# Interface mutations in a minibinder against ribosomal protein L10

The target is 50S ribosomal protein L10 from *Croceibacter atlanticus*.

Target sequence: MVLNKMKRASIKRSIQKLTTNRVLENHNSKIEKVVCLVDIDVFSTVQELDKFAESLGVKPKDFKVIGYSAQKKTIKTYSGLLFTSTKIGWKGVVKDSEIKDIIEQPTDLLINYYNKDVLGLALLSAKSSAKFKVGLGNVNPQLNDLIIGCDITDINTFKTEMVKYLKVLNKL

Starting binder sequence: SDIYSFEVSVEIDVKKDTITIIVVVTKTKPDGTEEIVLRILLPAGPADGVTEEQYQEAYDFGANIVEENQ

Modelled complex:
Amino acid sequence: MVLNKMKRASIKRSIQKLTTNRVLENHNSKIEKVVCLVDIDVFSTVQELDKFAESLGVKPKDFKVIGYSAQKKTIKTYSGLLFTSTKIGWKGVVKDSEIKDIIEQPTDLLINYYNKDVLGLALLSAKSSAKFKVGLGNVNPQLNDLIIGCDITDINTFKTEMVKYLKVLNKL
Amino acid sequence: SDIYSFEVSVEIDVKKDTITIIVVVTKTKPDGTEEIVLRILLPAGPADGVTEEQYQEAYDFGANIVEENQ
Repeated sequence: MVLNKMKRASIKRSIQKLTTNRVLENHNSKIEKVVCLVDIDVFSTVQELDKFAESLGVKPKDFKVIGYSAQKKTIKTYSGLLFTSTKIGWKGVVKDSEIKDIIEQPTDLLINYYNKDVLGLALLSAKSSAKFKVGLGNVNPQLNDLIIGCDITDINTFKTEMVKYLKVLNKL
Repeated sequence: SDIYSFEVSVEIDVKKDTITIIVVVTKTKPDGTEEIVLRILLPAGPADGVTEEQYQEAYDFGANIVEENQ
């Protein structure tokens, strides 16, 4: 109990440091590589996330999805790339090499598709090298450059609003 | 019925030499709870000041969103 609490505190400090030190630059480059983080404990229709790639004009090979579950065991109904608390070390070290590589690779857009301050998701969001970060409300606002306040189940509204404001910002 | 409002703020980080204009559109429900409708960060350049034009554009942006929702 005490040891786990200290580990979580070390992860939270790492998140705060990463978000505090991030600088948003004004990039005019087109969005070609996209990573989407999703809370699969809350959003059950993960297949609909492919609509983000379609609406952004991004090739399927350049659209990566990482699902997160707070459960400590493998979720048998989810077949995609899965991140869990067991893959998080002290000070927020990511212990999965494939997930680490995806988060650290050059990325144009990160989509933070979750509506709760989940430690594992916040960590990946903060560690992401993405040039621009967009997400839902009701999470730490420092994780996103654009926040769209809609229901997580209303993916069409999120998609429409995201595309609208990316165009306003000259990123599409 | 819900009340929509907006706020424009400027954050200056001298250490990073950055200025960011922040537009927040908020919905206030009849019970007094507030929800973010939109929050957007607009990088404005080095920390030598925000131009009147940059501020006015951000203000007009926020005002238009409020008008569209009321």

All structures and binding outcomes described here are computed predictions, and none has been checked by experiment.

## The binder's helix end and loop

The first candidate carries N69K and is predicted to bind far better than the starting design. Asn69, at the end of the binder's helix, has no lasting contact with the target, whereas Lys69 forms a salt bridge with target Glu161. The longer, positively charged side chain appears to reach a partner that asparagine leaves unused. This candidate becomes the current lead.

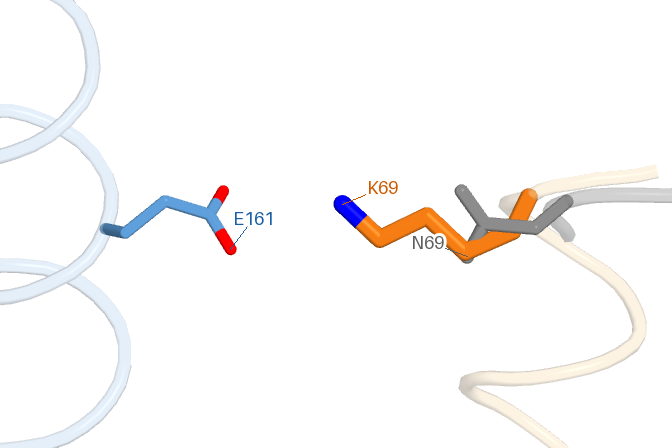
N69K is shown beside target Glu161, with the old side chain in gray, the new one in orange and the target residue in blue. Throughout, dashed lines are the polar contacts of just the one model drawn; only those that persist from model to model count as bonds in the text.

With K16L, in a binder loop, predicted affinity is essentially unchanged. Lys16 hydrogen-bonds to the backbone of target Thr20 and Arg22 and rests against Asn21 and Val23. Leucine keeps the packing but cannot make those bonds, while binder Thr18 gains contact with target Val23, which may offset the loss. The mutation is not retained.

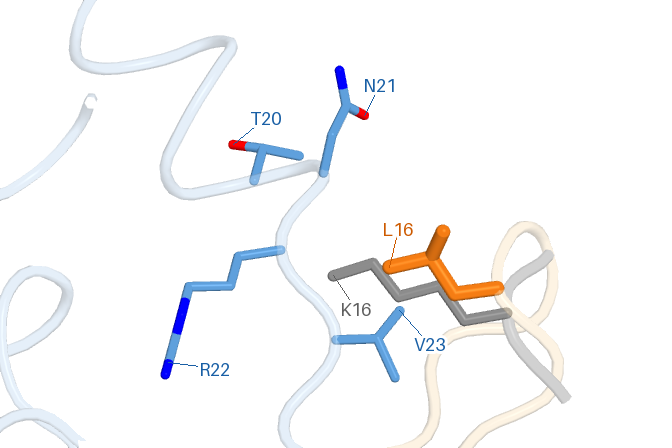
K16L is shown with target Thr20, Asn21, Arg22 and Val23.

## The paired strand and adjoining hydrophobic patch

L41K, in the binder's third strand, scores about level with the current lead and is set aside. Lysine preserves the backbone hydrogen bond and packing that Leu41 makes with target Asp145, but gives up target Leu24. Binder Lys16 also loses its bond to target Arg22. The tolerance suggests that position 41 contributes mainly through its backbone.

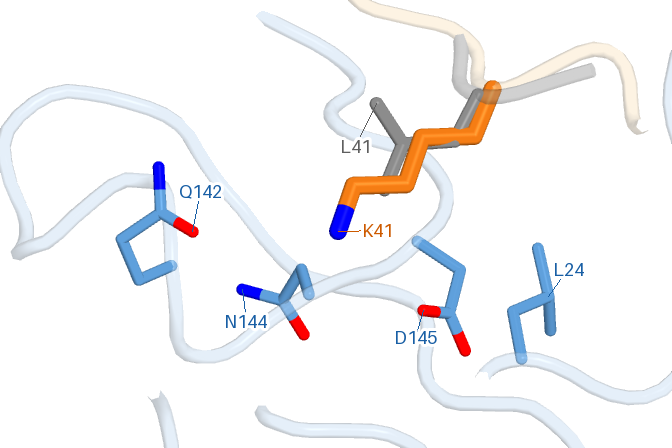
L41K is shown with target Leu24, Gln142, Asn144 and Asp145.

The candidate bearing R39K, on the same strand, is predicted to bind far worse. Arg39 lies against target Pro141 and Ile147 and pairs with the Ile147 backbone. Lysine maintains the Ile147 interactions but no longer touches Pro141. Positive charge alone is evidently insufficient, and arginine's broad, flat end group may cover this surface better. Arg39 stays.

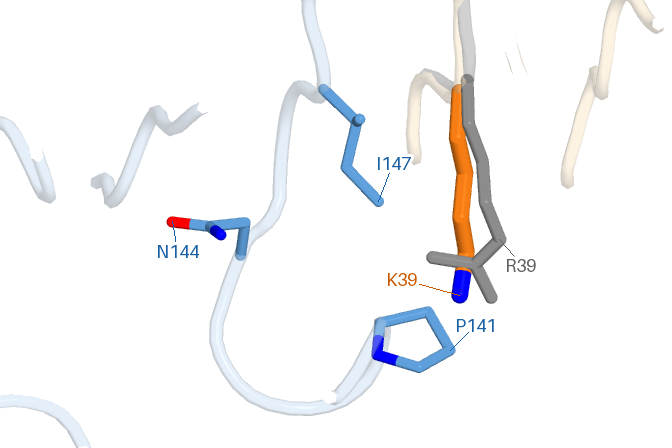
R39K is shown with target Pro141, Asn144 and Ile147.

R39M leaves predicted affinity about where it is in the current lead. Methionine also holds target Ile147 and loses Pro141, but it adds contact with target Asp145. The Pro141 contact is therefore dispensable, perhaps because a long, uncharged side chain can compensate by packing elsewhere. The current lead is unchanged.

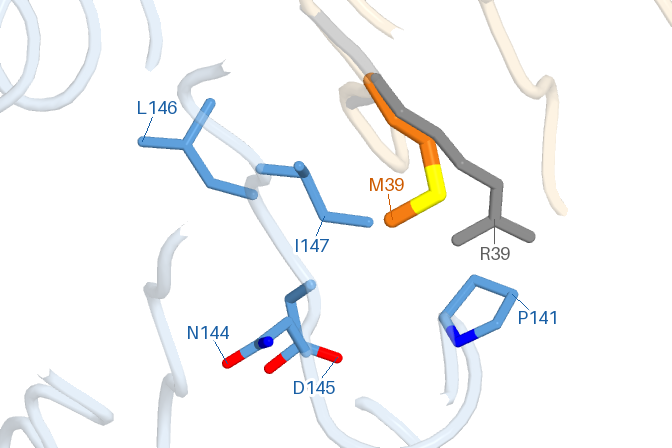
R39M is shown with target Pro141, Asn144, Asp145, Leu146 and Ile147.

At the next strand position, I40E is far inferior by the score and is rejected. Ile40 sits against target Leu146 and Leu169, while the glutamate variant cannot be placed reliably on the target. A likely cause is the cost of burying a negative charge against this hydrophobic patch.

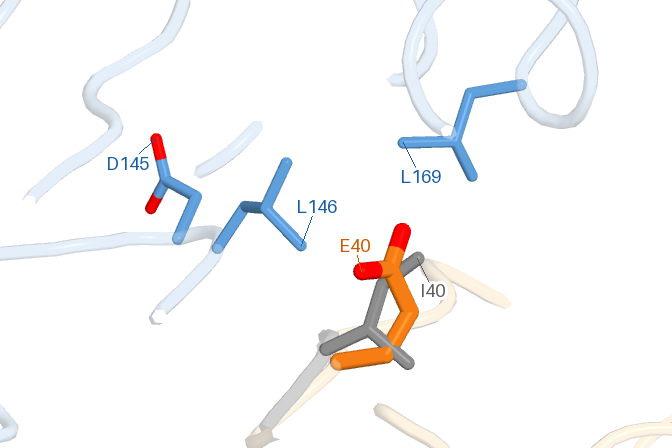
I40E is laid onto the earlier design's pose, beside target Asp145, Leu146 and Leu169.

The candidate I40L+I65V, which alters both strand and helix, is predicted to bind better. Leu40 meets target Leu146 and Leu169, and Val65 meets target Tyr165, just as the isoleucines do. Nearby, binder Leu38 gains contact with target Leu146, and binder Leu41 loses target Leu24. The hydrophobic surfaces may fit together more comfortably, although neither mutation can be credited separately. Both pass into the current lead.

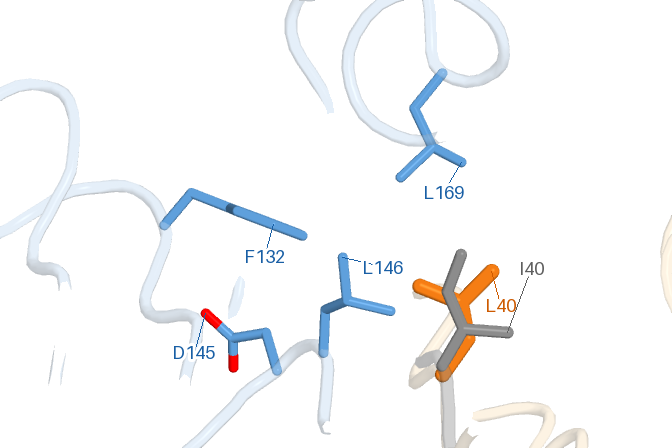
I40L is shown with target Phe132, Asp145, Leu146 and Leu169.

V37I makes no appreciable difference to predicted binding and is not carried forward. Either residue joins the binder's strand to target Gly149 through a backbone hydrogen bond, to which an extra side-chain carbon presumably adds nothing. Binder Lys16 loses contact with target Asn21 at no evident cost.

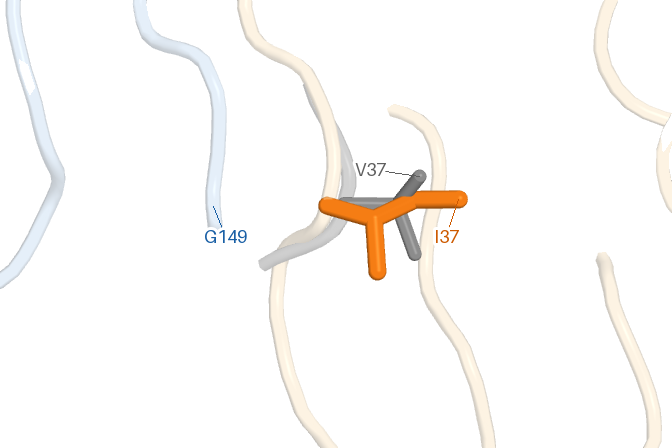
V37I is shown with target Gly149.

Predicted affinity is much lower with R39E, and the mutation is discarded. Glutamate retains the packing and backbone bond that Arg39 makes with target Ile147 in the current lead, although binder Leu41 loses its packing against target Asp145. These contacts hardly explain so large a decline. Repulsion between the new carboxylate and Asp145 is one possibility.

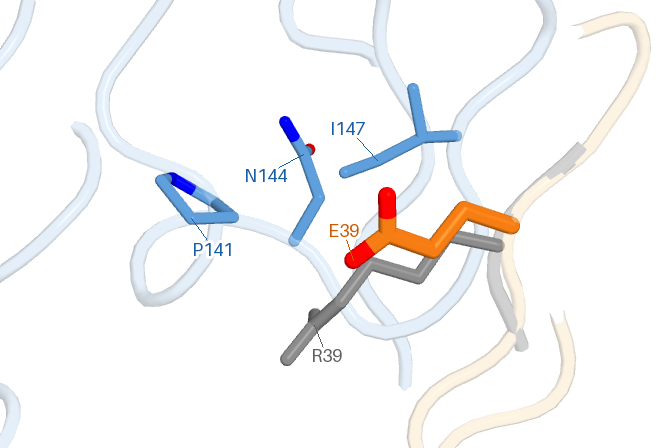
R39E is shown with target Pro141, Asn144 and Ile147.

The L40F candidate is predicted to bind much worse. Phenylalanine touches target Leu146 and Leu169 as leucine does, and binder Leu41 even regains target Leu24, so lost contacts do not account for the result. The rigid aromatic ring may fit poorly in a space suited to a branched aliphatic side chain. Leu40 is kept.

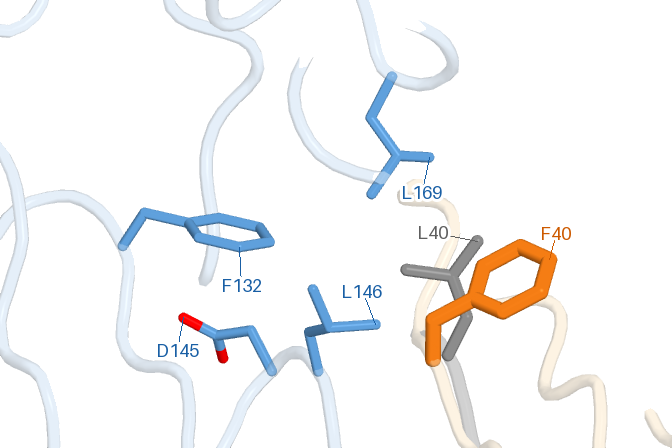
L40F is shown with target Phe132, Asp145, Leu146 and Leu169.

By the score, L38Y is far inferior to the current lead and is dropped. Leu38 extends from the strand toward target Leu146 and Tyr165, but with tyrosine here the modelled complex has no dependable arrangement. The larger ring and its polar hydroxyl are probably difficult to accommodate between the two proteins.

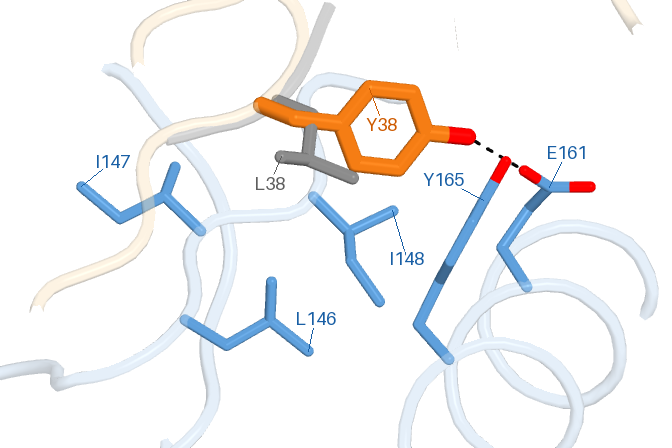
L38Y is shown with target Leu146, Ile147, Ile148, Glu161 and Tyr165.

Combining strand and helix mutations in L40Y+E68D gives far lower predicted affinity. Tyr40 keeps target Leu146 and Leu169 and adds Phe132, while Asp68 preserves the salt bridge that Glu68 makes with target Lys164. Binder Phe61 also gains target Leu169, so additional contacts need not mean a better fit. The L40F result points to the aromatic ring as a cause, but the shorter acid may contribute. Neither mutation is retained.

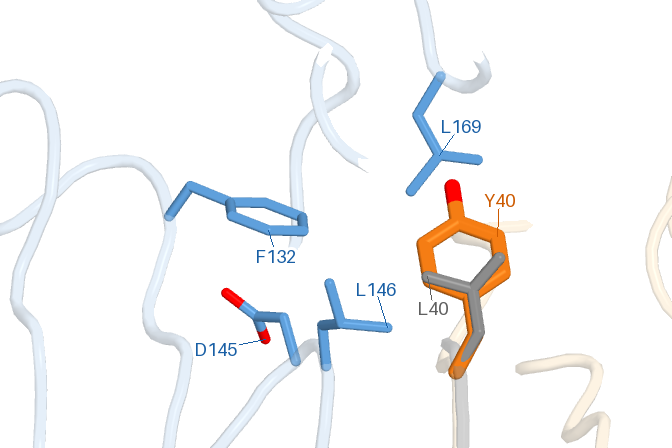
L40Y is shown with target Phe132, Asp145, Leu146 and Leu169.

I36L, earlier in the third strand, is superior by the score. Ile36 only grazes target Gly149, whereas Leu36 settles against target Ile147. Leucine branches farther from the backbone, which may help it reach this hydrophobic neighbour. Although binder Leu38 loses contact with target Leu146, this candidate becomes the current lead.

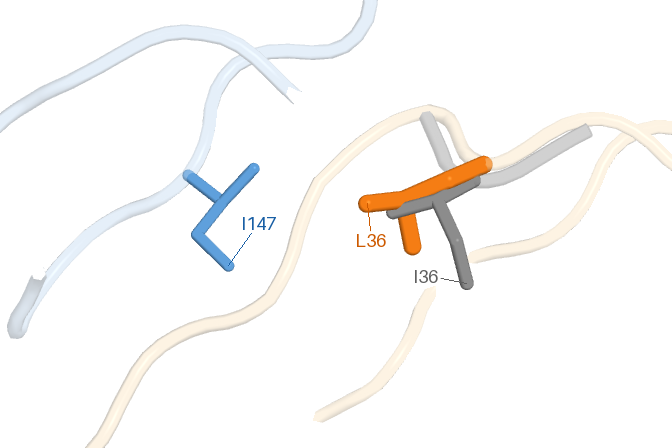
I36L is shown with target Ile147.

## The helix face and the binder's sheet

The candidate V24E+F61Q is predicted to bind far worse and is rejected. Phe61, on the helix, lies against target Tyr165 and Val168, which glutamine scarcely reaches. Binder Val65 also loses Tyr165, and Lys69 parts from both its salt-bridge partner, target Glu161, and the like-charged target Lys164. This pattern suggests that the helix loosens from the target. Position 24, in the binder's second strand, has no persistent target contact as either residue, but glutamate there could disturb the fold, so the blame cannot be apportioned.

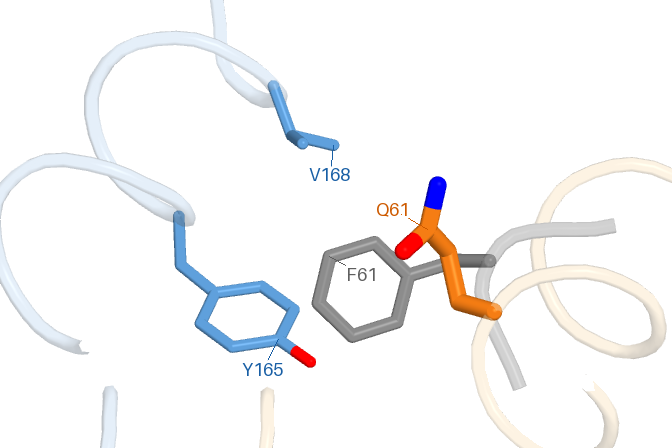
F61Q is shown with target Tyr165 and Val168.

R39V lowers predicted affinity. In the current lead, Arg39 hydrogen-bonds to the backbone of target Pro141 and Asn144 and lies across Pro141 and Ile147. Valine keeps only the packing and backbone pairing with Ile147. Binder Leu36 and Leu41 also lose their packing against target Ile147 and Asp145, respectively. Valine seems too short to span this surface, and arginine remains.

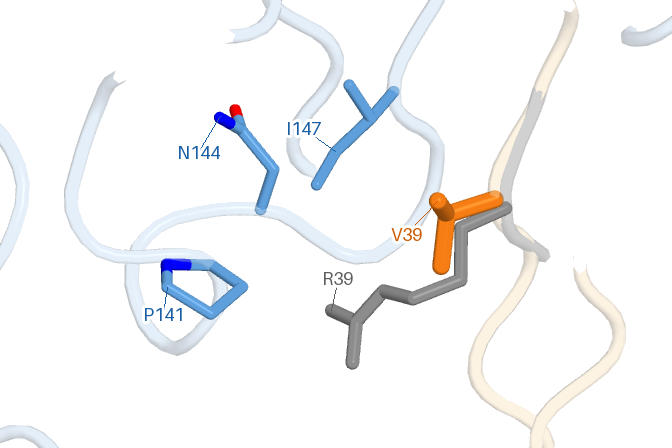
R39V is shown with target Pro141, Asn144 and Ile147.

D17N, in the binder's second strand, is predicted to bind about as well as the current lead. Neither aspartate nor asparagine engages the target consistently, which probably explains why removing the charge matters little. The mutation is not adopted.

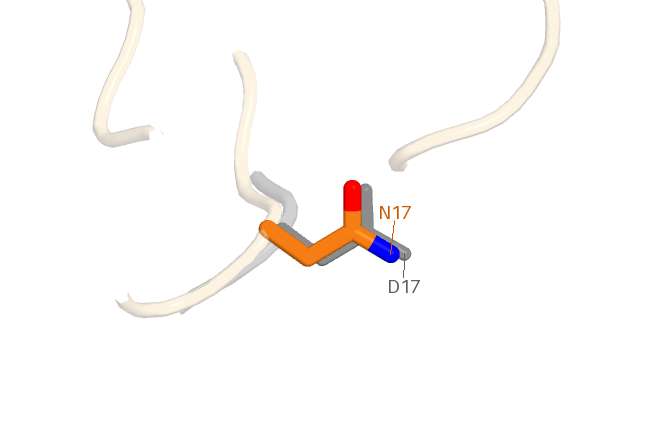
D17N is shown with no target residue close enough to be drawn.

## The interface as a whole

The best design overall carries I36L+I40L+I65V+N69K. Its interface is modelled with confidence, and it is predicted to bind far better than the starting design.

Final binder sequence: SDIYSFEVSVEIDVKKDTITIIVVVTKTKPDGTEELVLRLLLPAGPADGVTEEQYQEAYDFGANVVEEKQ

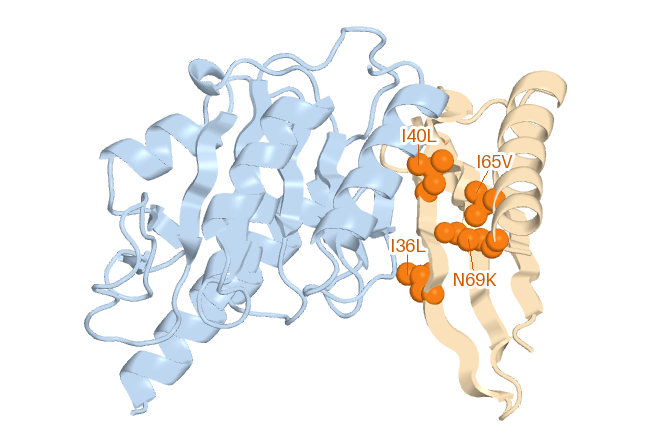
The final complex is shown with the target in pale blue, the binder in pale orange and the side chains that differ from the start as orange spheres.

The predictions favor a binder strand whose backbone at positions 37, 39 and 41 pairs with target Gly149, Ile147 and Asp145. Leucines suit the intervening and flanking positions, with Leu36 on target Ile147, Leu38 on Tyr165, and Leu40 on Leu146 and Leu169. Position 39 does best with arginine, and methionine is comparable where tested. Positions 16, 17, 37 and 41 tolerate the substitutions tried without benefiting from them.

On the binder's helix, the favored arrangement places hydrophobic Phe61 and Val65 against target Tyr165, followed by complementary charges: Glu68 for target Lys164 and Lys69 for target Glu161. The predictions disfavor tyrosine at 38; lysine, glutamate or, less severely, valine at 39; an acidic or aromatic residue at 40; and the combination of glutamate at 24 with glutamine at 61.